The target is an iron-responsive transcriptional regulator from Veillonellaceae.

Target sequence: MIITRETDYAIRILRALEGKDVSSIREISDTEYIPLQFAYKIAKKLDHAGCIEIIRGPHGGCRLVKDLHAVTLFEIIQITDRENMVTSCMNEDFYCMYREVNEECIMHTSLCQVQSHITKYLKTLTIHDLIFLKKGRKRKKITV

Starting nanobody, numbered sequentially along its chain: EVQLVESGGGLVQAGGSLRLSCVASGISIINRYLAWYRQPPGNERDWVATIDGDDLKYADSVKGRFTVSRDNAKNTLYLQMNSLEPEDTATYYCWDGRANIWGQGTLVTVSS

A model of the two together, with the target as the first chain:
Amino acid sequence: MIITRETDYAIRILRALEGKDVSSIREISDTEYIPLQFAYKIAKKLDHAGCIEIIRGPHGGCRLVKDLHAVTLFEIIQITDRENMVTSCMNEDFYCMYREVNEECIMHTSLCQVQSHITKYLKTLTIHDLIFLKKGRKRKKITV
Amino acid sequence: EVQLVESGGGLVQAGGSLRLSCVASGISIINRYLAWYRQPPGNERDWVATIDGDDLKYADSVKGRFTVSRDNAKNTLYLQMNSLEPEDTATYYCWDGRANIWGQGTLVTVSS
């Protein structure tokens, strides 16, 4: 499945943070209906990737580091599920006996074209546009 | 301490061009996530463009007219604005997402 549970939760975390300064992981978990342990796990992935910053301390939580107009669905999928490919033989670590003994595999080539189209489309989808209606949406993005 | 200082704003006729500068201090702009925003009079701040390493992204309203670039030796981010329209009138800001620091802004006025 291209949009896994982890990807869905990642988008929800970003939605909860849009237009806000700092929100606690518990607050995000409560408002977005994300199990708390998953909220922590996914927030750590987003922080490691530089999309959010986790701030420690009694007034800590998460804040956006990037503008969601510039973050694509493809980028979030890569953060949450790097092996989300059309077929296993496209993965970097995949061993394929057919390709070991043959010069080329037309099935692999054809499925790479499918992956290319999916990737191009996912790169056109910004997180901001997924969260808000395009028509009549207000322009915003003021952070403290 | 991180500081960002915008300059290069002014009055320009529609169809004209301006180049804005954002000089950074306290950080290196190399491989830094930096963005341009603008705030039209009486409106909220709008995202304009982003540079993230070698990745450049633009708002639909400015795509093809505006170009982001940087000069690493001068630690400066640029916004080249061409084919300016009255709707581009705004105070322009640069933003460092990691430091959460804004510049003080530079005013661009595009007359018809």
């Amino acid at each position: 499945m291209i949009i896994t549970r982890e990807t869905d939760y990642a988008i929800r975390i970003l939605r909860a943070l849009e237009g806000k300064d700092v929100s606690s992981i518990r607050e995000i978990s409560d408002t977005e209906y994300i199990p708390l342990q998953f909220a922590y796990k996914i927030a750590k992935k987003l922080d490691h990737a530089g999309c959010i910053e986790i701030i420690r301390g009694p007034h800590g939580g998460c804040r956006l580091v990037k503008d969601l107009h510039a973050v694509t669905l493809f980028e979030i999928i890569q953060i949450t599920d790097r092996e989300n490919m059309v077929t296993s033989c496209m993965n970097e670590d995949f061993y394929c006996m057919y390709r070991e003994v043959n010069e080329e595999c037309i099935m692999h080539t054809s499925l790479c074209q499918v992956q290319s189209h999916i990737t191009k489309y996912l790169k056109t989808l910004t997180i901001h546009d997924l969260i808000f209606l395009k028509k009549g949406r207000k322009r915003k993005k003021i952070t403290v | 301490e991180v500081q960002l200082v915008e300059s290069g704003g002014g009055l320009v006729q529609a169809g004209g061009s301006l180049r804005l500068s954002c000089v950074a201090s306290g950080i290196s702009i190399i491989n830094r996530y930096l963005a341009w925003y603008r705030q039209p009079p009486g409106n909220e701040r709008d995202w304009v463009a982003t540079i993230d390493g070698d990745d450049l992204k633009y708002a639909d309203s400015v795509k093809g007219r505006f170009t982001v670039s940087r000069d690493n030796a001068k630690n400066t981010l640029y916004l080249q604005m061409n084919s300016l329209e009255p709707e581009d009138t705004a105070t322009y800001y640069c933003w460092d997402g990691r430091a959460n620091i804004w510049g003080q802004g530079t005013l661009v006025t595009v007359s018809s």

Every verdict on binding here comes from assessing the interface in a predicted structure, so structures and outcomes alike are computed rather than measured.

## Tyr33 to Glu

What is the net effect on binding when the starting nanobody takes the swap Tyr33 to Glu? A large net loss is predicted.

The binder's Tyr33, in the CDR1 loop, rests against the target's Lys66 and hydrogen-bonds to the backbone of neighbouring Asp67. Glutamate might seem a natural partner for lysine, but it has no ring for packing and no hydroxyl, and no reliable bound arrangement emerges. The starting design remains the running best.

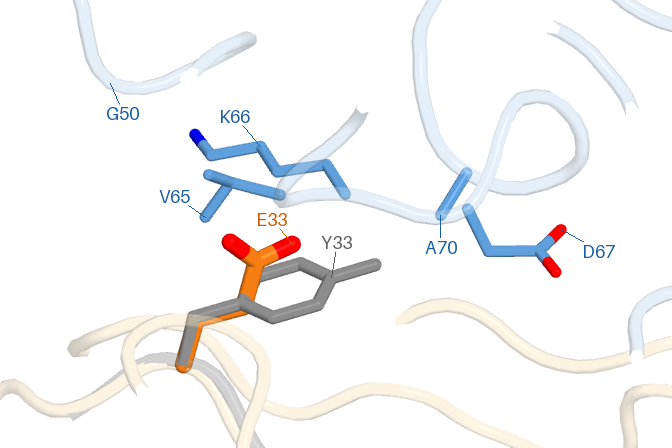
Tyr33 to Glu laid onto the earlier pose, with the old side chain gray, the new one orange, and target residues including Lys66 and Asp67 blue. In every panel, a dashed line is a polar contact in that particular model; the description keeps to bonds found in a majority of the models.

## Tyr33 to Gln

Would you expect Tyr33 to Gln to destabilise the binder–target complex? Yes, the complex is predicted to be greatly destabilised.

Glutamine is neutral and can form hydrogen bonds, yet this design cannot be placed on the target with confidence. A shorter, flexible side chain probably struggles to cover the target's Lys66 while also reaching the Asp67 backbone.

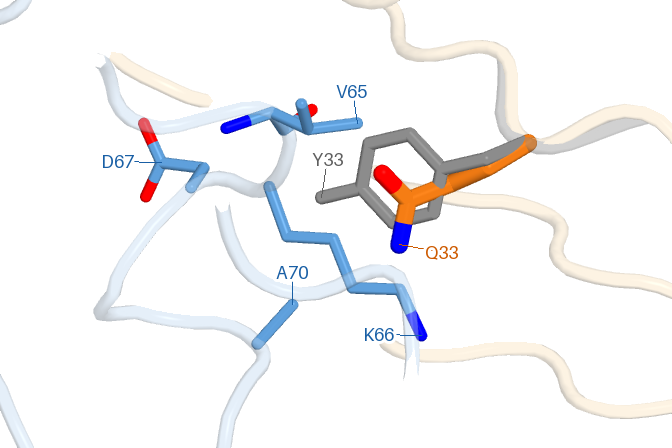
Tyr33 to Gln overlaid on the earlier pose, beside target Lys66, Asp67 and Ala70.

## Tyr33 to Val

Would Tyr33 to Val hurt the binder's grip on the target? Yes, the modelled grip weakens sharply.

Valine offers a hydrophobic surface, but it is short and its side chain cannot hydrogen-bond. It presumably replaces neither of tyrosine's contacts with the target's Lys66 and Asp67, and no convincing complex appears.

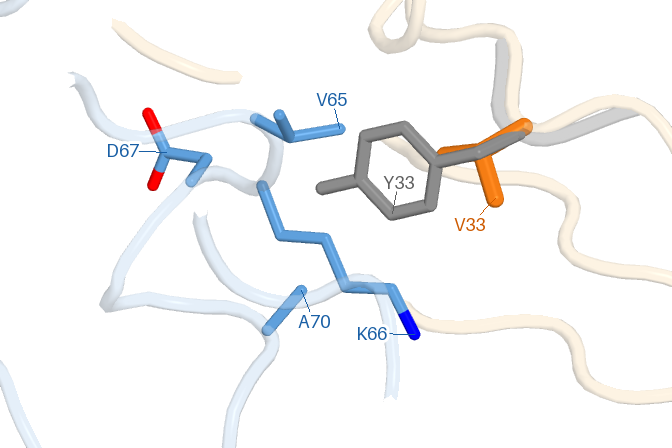
Tyr33 to Val set on the earlier pose, near target Val65, Lys66 and Asp67.

## Asp55 to Asn

Does Asp55 to Asn reduce the binder's affinity for the target? Yes, predicted affinity falls steeply.

The binder's Asp55, in CDR2, lies close to the target's Glu75, and both are negative. Asparagine keeps the shape and removes the charge, which ought to ease repulsion. Instead the binder's placement becomes uncertain, a result the contacts do not explain.

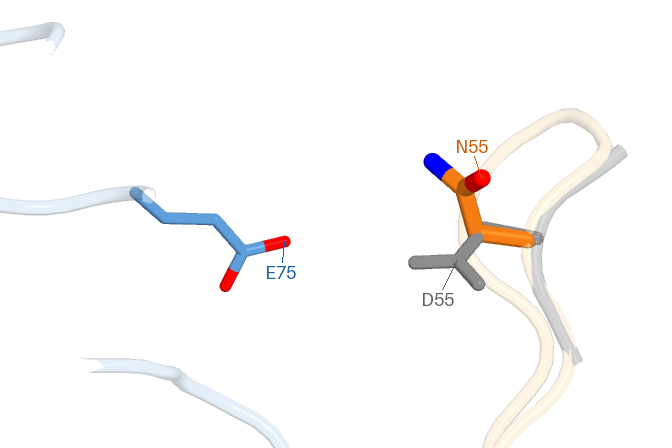
Asp55 to Asn superimposed on the earlier pose, with target Glu75.

## Lys57 to Arg

True or false: does Lys57 to Arg make the nanobody a weaker binder? True, it is predicted to become much weaker.

Lys57, in the binder's CDR2, packs against the target's Ala70, hydrogen-bonds to that residue's backbone and forms a salt bridge with the target's Glu75. Arginine preserves the charge but yields no dependable pose. Its broad, flat tip may be unable to satisfy these contacts together.

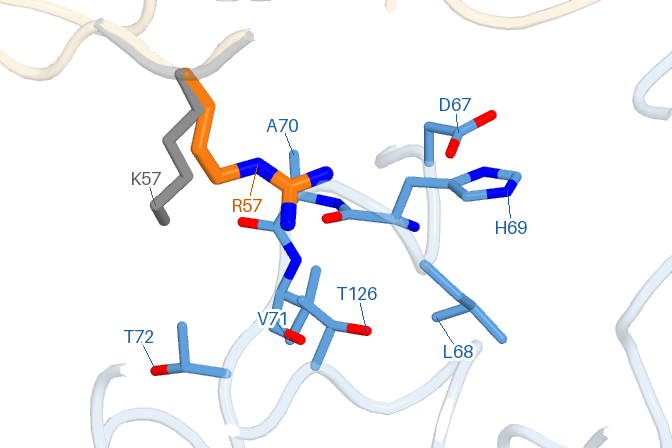
Lys57 to Arg laid onto the earlier pose, among target residues including His69, Ala70 and Thr72.

## Thr50 to Pro

Evaluate Thr50 to Pro: better binder, worse binder, or equivalent? A far worse binder, by prediction.

The binder's Thr50, in CDR2, sits against the target's Ala70. Proline removes a backbone hydrogen-bond donor and restricts the chain's shape, so it may distort the strand leading into the loop. The design finds no clear seat on the target.

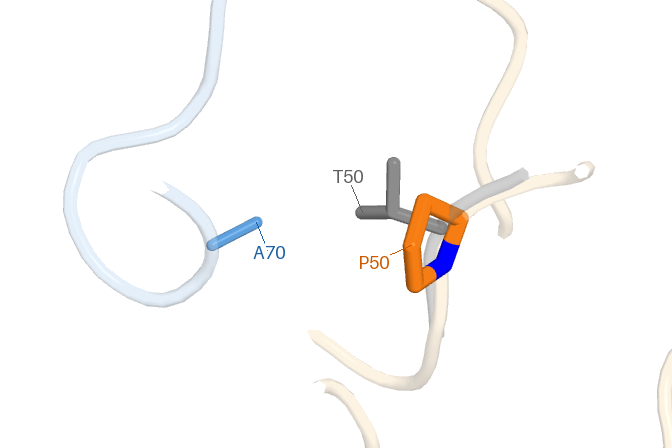
Thr50 to Pro overlaid on the earlier pose, next to target Ala70.

## Tyr33 to Ile

What is the net effect on binding when the running best is altered by Tyr33 to Ile? A large loss in computed binding.

Isoleucine has more hydrophobic bulk than valine, but again the complex is unresolved. Tyrosine's fit against the target's Lys66 and Asp67 seems to involve more than burying a greasy side chain.

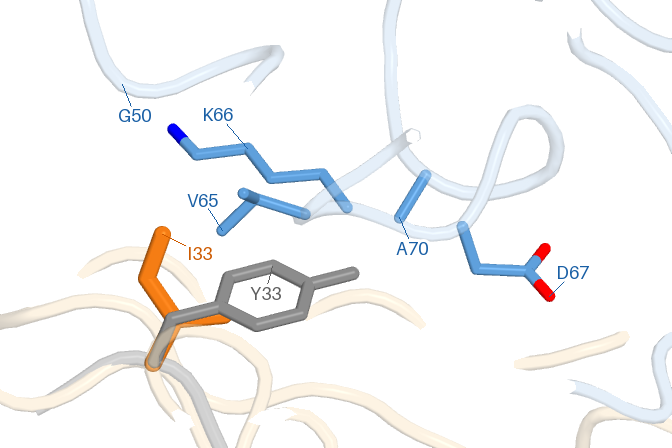
Tyr33 to Ile placed on the earlier pose, with target Val65, Lys66 and Asp67.

## Tyr33 to Asp

Would you expect Tyr33 to Asp to destabilise the complex? Yes, the prediction is for a much less stable complex.

Like glutamate, aspartate brings a negative charge to a position beside the target's Lys66 and gives no trustworthy pose. Opposite charge apparently cannot make up for the lost packing and the bond to the target's backbone.

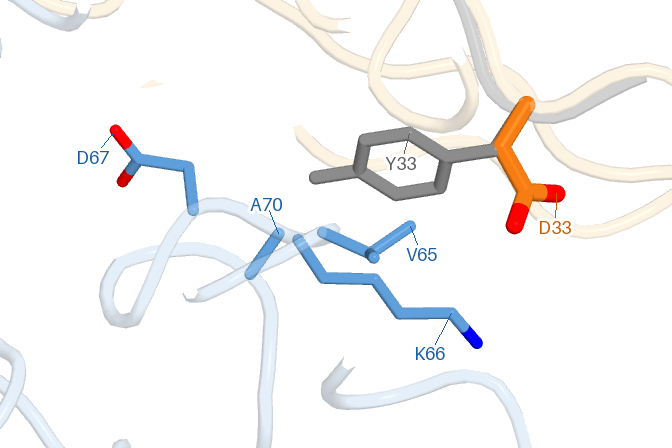
Tyr33 to Asp superimposed on the earlier pose, near target Lys66, Asp67 and Ala70.

## Ala99 to Tyr

Would Ala99 to Tyr hurt the binder's grip on the target? Yes, it is expected to weaken binding severely.

The binder's Ala99, in CDR3, only grazes the target's Arg63. An aromatic ring could in principle stack against arginine, but no well-defined complex results. Perhaps the loop cannot hold its shape with so large a residue here.

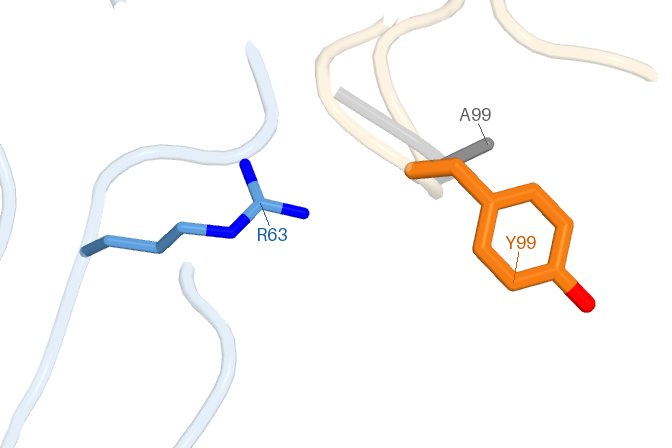
Ala99 to Tyr laid onto the earlier pose, beside target Arg63.

## Ala99 to Ile

Does Ala99 to Ile reduce the binder's affinity? Yes, computed affinity drops a long way.

Isoleucine is smaller than tyrosine but branches right beside the backbone. Alanine's faint contact with the target's Arg63 gives way to an uncertain pose. Both swaps suggest that this spot in CDR3 suits a small residue.

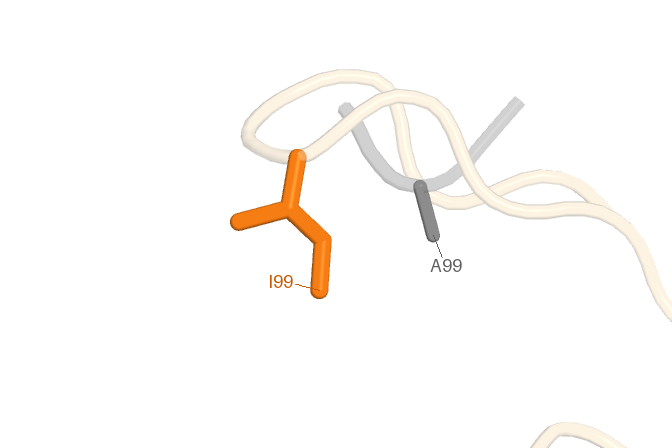
Ala99 to Ile, with no target residue close enough to draw.

## Leu34 to Ile

True or false: does Leu34 to Ile make the nanobody a weaker binder? False, it is predicted to become a stronger one.

Neither residue makes steady contact with the target from this CDR1 position, so the contacts do not explain the gain. This side chain usually points into a nanobody's core, and a change in branching might adjust how the adjacent Tyr33 is presented. The design becomes the running best, and Ile34 is carried forward.

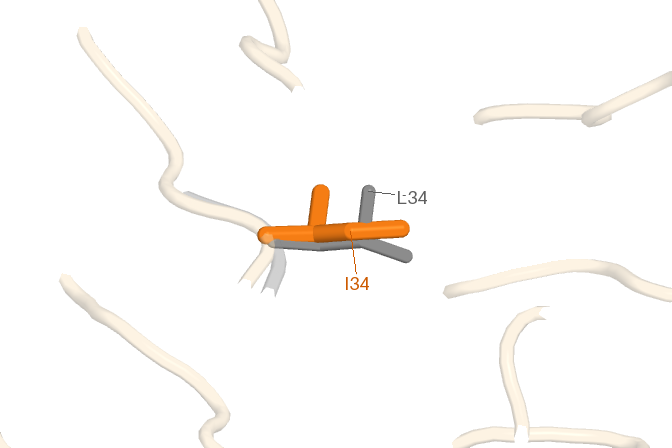
Leu34 to Ile, with no target residue near enough to be shown.

## Thr50 to Ser

Evaluate Thr50 to Ser: better binder, worse binder, or equivalent? A better binder than the running best, according to the prediction.

Serine keeps threonine's hydroxyl and drops its methyl group. Position 50 now only brushes the target's Ala70, while the binder's Tyr33 gains packing against that same alanine. A plausible reading is that serine makes room for the ring without constraining the backbone as proline would. The running best now carries both Ile34 and Ser50.

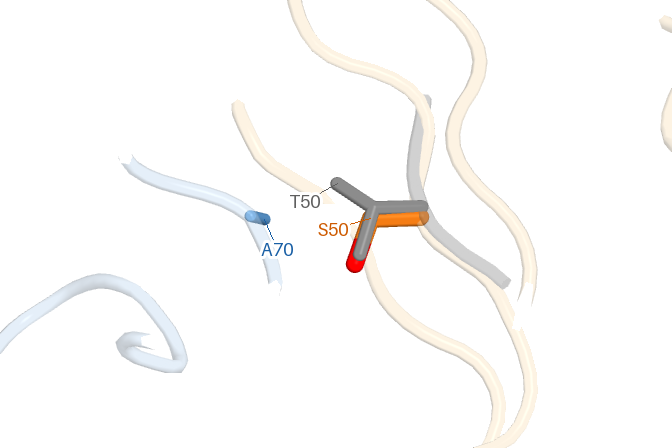
Thr50 to Ser, next to target Ala70.

## Gly97 to Phe

What is the net effect on binding when the running best takes Gly97 to Phe? A heavy net loss is predicted.

The binder's Gly97, in CDR3, hydrogen-bonds through its backbone to the target's Arg63. Glycine allows close approach and unusual backbone angles, and a bulky ring could interfere with either. With phenylalanine, the binder has no settled position.

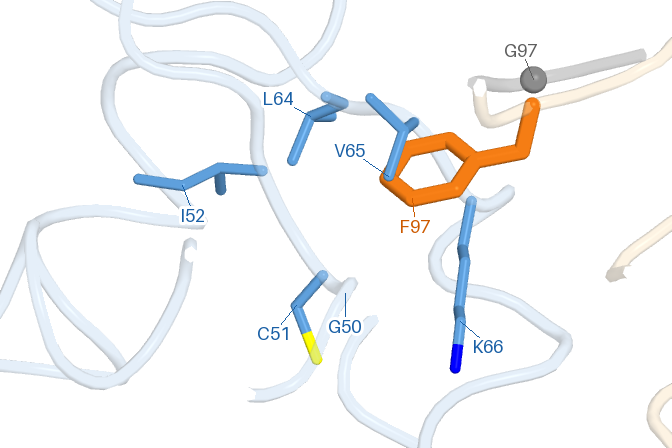
Gly97 to Phe overlaid on the earlier pose, among target residues including Ile52, Leu64 and Val65.

## Tyr33 to Phe

Would you expect Tyr33 to Phe to destabilise the complex? Yes, the modelled complex is strongly destabilised.

In the running best, Tyr33 lies against the target's Lys66 and Ala70 and bonds to the Asp67 backbone. Phenylalanine removes only the hydroxyl, yet confidence in the pose is lost. This suggests that the ring alone is insufficient and that the hydrogen bond matters greatly.

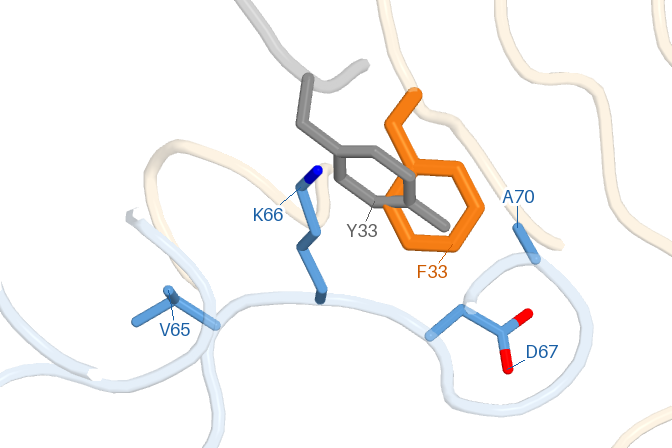
Tyr33 to Phe, with target Val65, Lys66, Asp67 and Ala70.

## Tyr33 to Asn

Would Tyr33 to Asn hurt the binder's grip? Yes, predicted binding is far weaker.

Asparagine has a polar tip without a ring, the converse of phenylalanine. It is probably too short to reach the target's Asp67 backbone while covering Lys66 and Ala70, and no credible docking emerges.

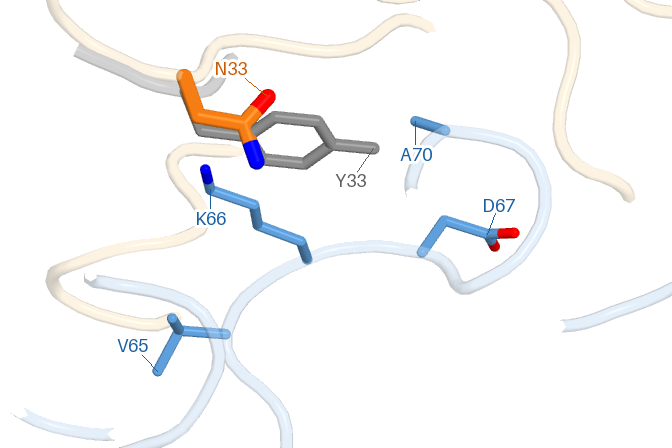
Tyr33 to Asn set on the earlier pose, beside target Lys66, Asp67 and Ala70.

## Arg98 to Leu

Does Arg98 to Leu reduce the binder's affinity for the target? Yes, modelled affinity decreases greatly.

The backbone of Arg98, in the binder's CDR3, hydrogen-bonds to the target's Arg63. After the swap the binder adopts a different pose, with Leu98 against the target's Leu36, Gln37 and Tyr40. Those contacts belong to another patch of the surface, so they should not be read as additions to the original interface.

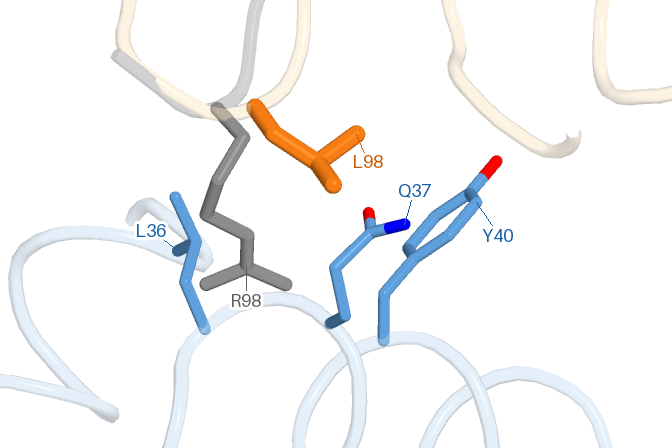
Arg98 to Leu with the old binder laid onto the new pose, near target Leu36, Gln37 and Tyr40.

## Arg98 to Ser

True or false: does Arg98 to Ser make the nanobody a weaker binder? True, it is computed to be much weaker.

Serine, like leucine, could in principle keep the backbone bond to the target's Arg63, so that contact does not explain why the pose becomes unreliable. Arginine's side chain may help through its charge or by supporting the shape of CDR3.

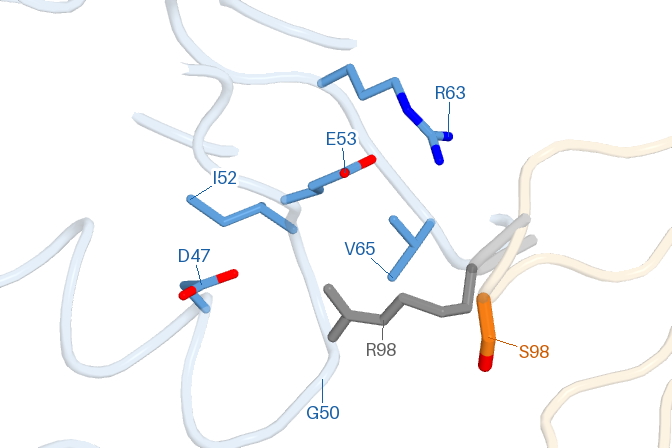
Arg98 to Ser superimposed on the earlier pose, with target residues including Asp47, Glu53 and Arg63.

## Tyr33 to Gln, with Ile34 and Ser50

Evaluate Tyr33 to Gln in this newer background: better binder, worse binder, or equivalent? A far worse binder is predicted.

Glutamine now replaces a tyrosine that touches the target's Ala70 as well as Lys66 and Asp67. As in the starting design, no secure pose results, so the retained swaps do not seem to lessen the dependence on tyrosine.

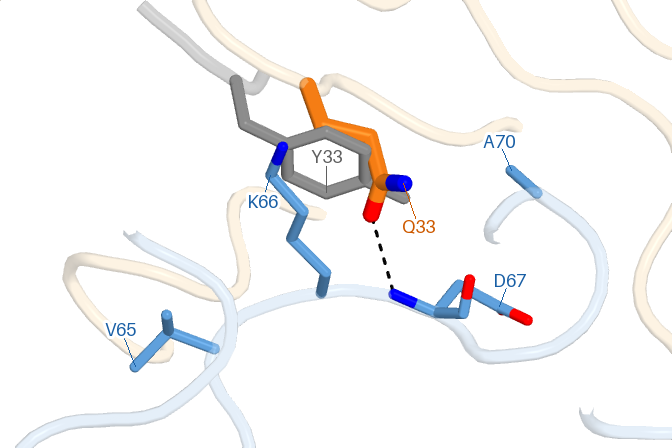
Tyr33 to Gln, near target Val65, Lys66, Asp67 and Ala70.

## What the predictions favor

The best design overall combines Leu34 to Ile with Thr50 to Ser, and its predicted binding is far better than that of the start, with a confidently modelled interface.

Final sequence: EVQLVESGGGLVQAGGSLRLSCVASGISIINRYIAWYRQPPGNERDWVASIDGDDLKYADSVKGRFTVSRDNAKNTLYLQMNSLEPEDTATYYCWDGRANIWGQGTLVTVSS

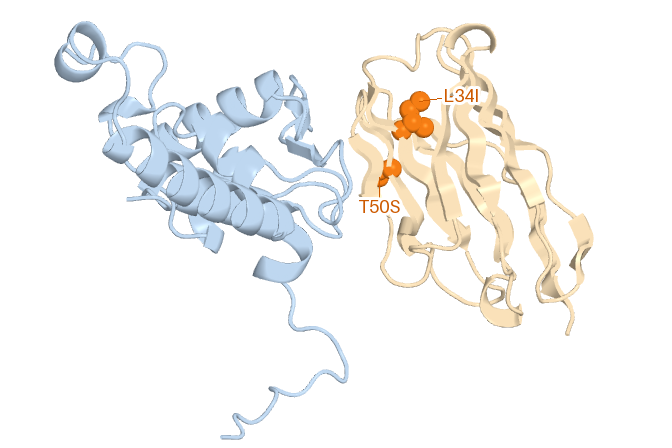
The whole final complex, with the target pale blue, the binder pale orange, and the changed side chains Ile34 and Ser50 as orange spheres.

What, then, does this target want? The predictions favor a binder that follows the target's strand and loop from Arg63 to Ala70 and reaches Glu75 on a helix. Tyrosine is preferred at binder position 33, where its ring meets the target's Lys66 and Ala70 and its hydroxyl meets the Asp67 backbone. Lysine is preferred to arginine at 57, linking the target's Ala70 and Glu75.

Other contacts persist, though no swap tests them. The binder's framework aromatics Tyr37 and Trp47 lie against the target's Asp67, with Trp47 also covering His69 and Ala70, and the binder's Asp52 forms a salt bridge with the target's Lys66. In the final CDR3, Trp95 packs against the target's Val65 and Lys66, and Asn100 against its Arg63.

Around these contacts, the predictions favor modest adjustments, namely isoleucine at binder position 34 and a small serine at 50. They favor keeping Gly97 and Arg98, whose backbones bond to the target's Arg63. They disfavor bulk at 97 or 99, proline at 50, asparagine in place of Asp55 despite the nearby like charge, and every tested replacement for Tyr33, even phenylalanine.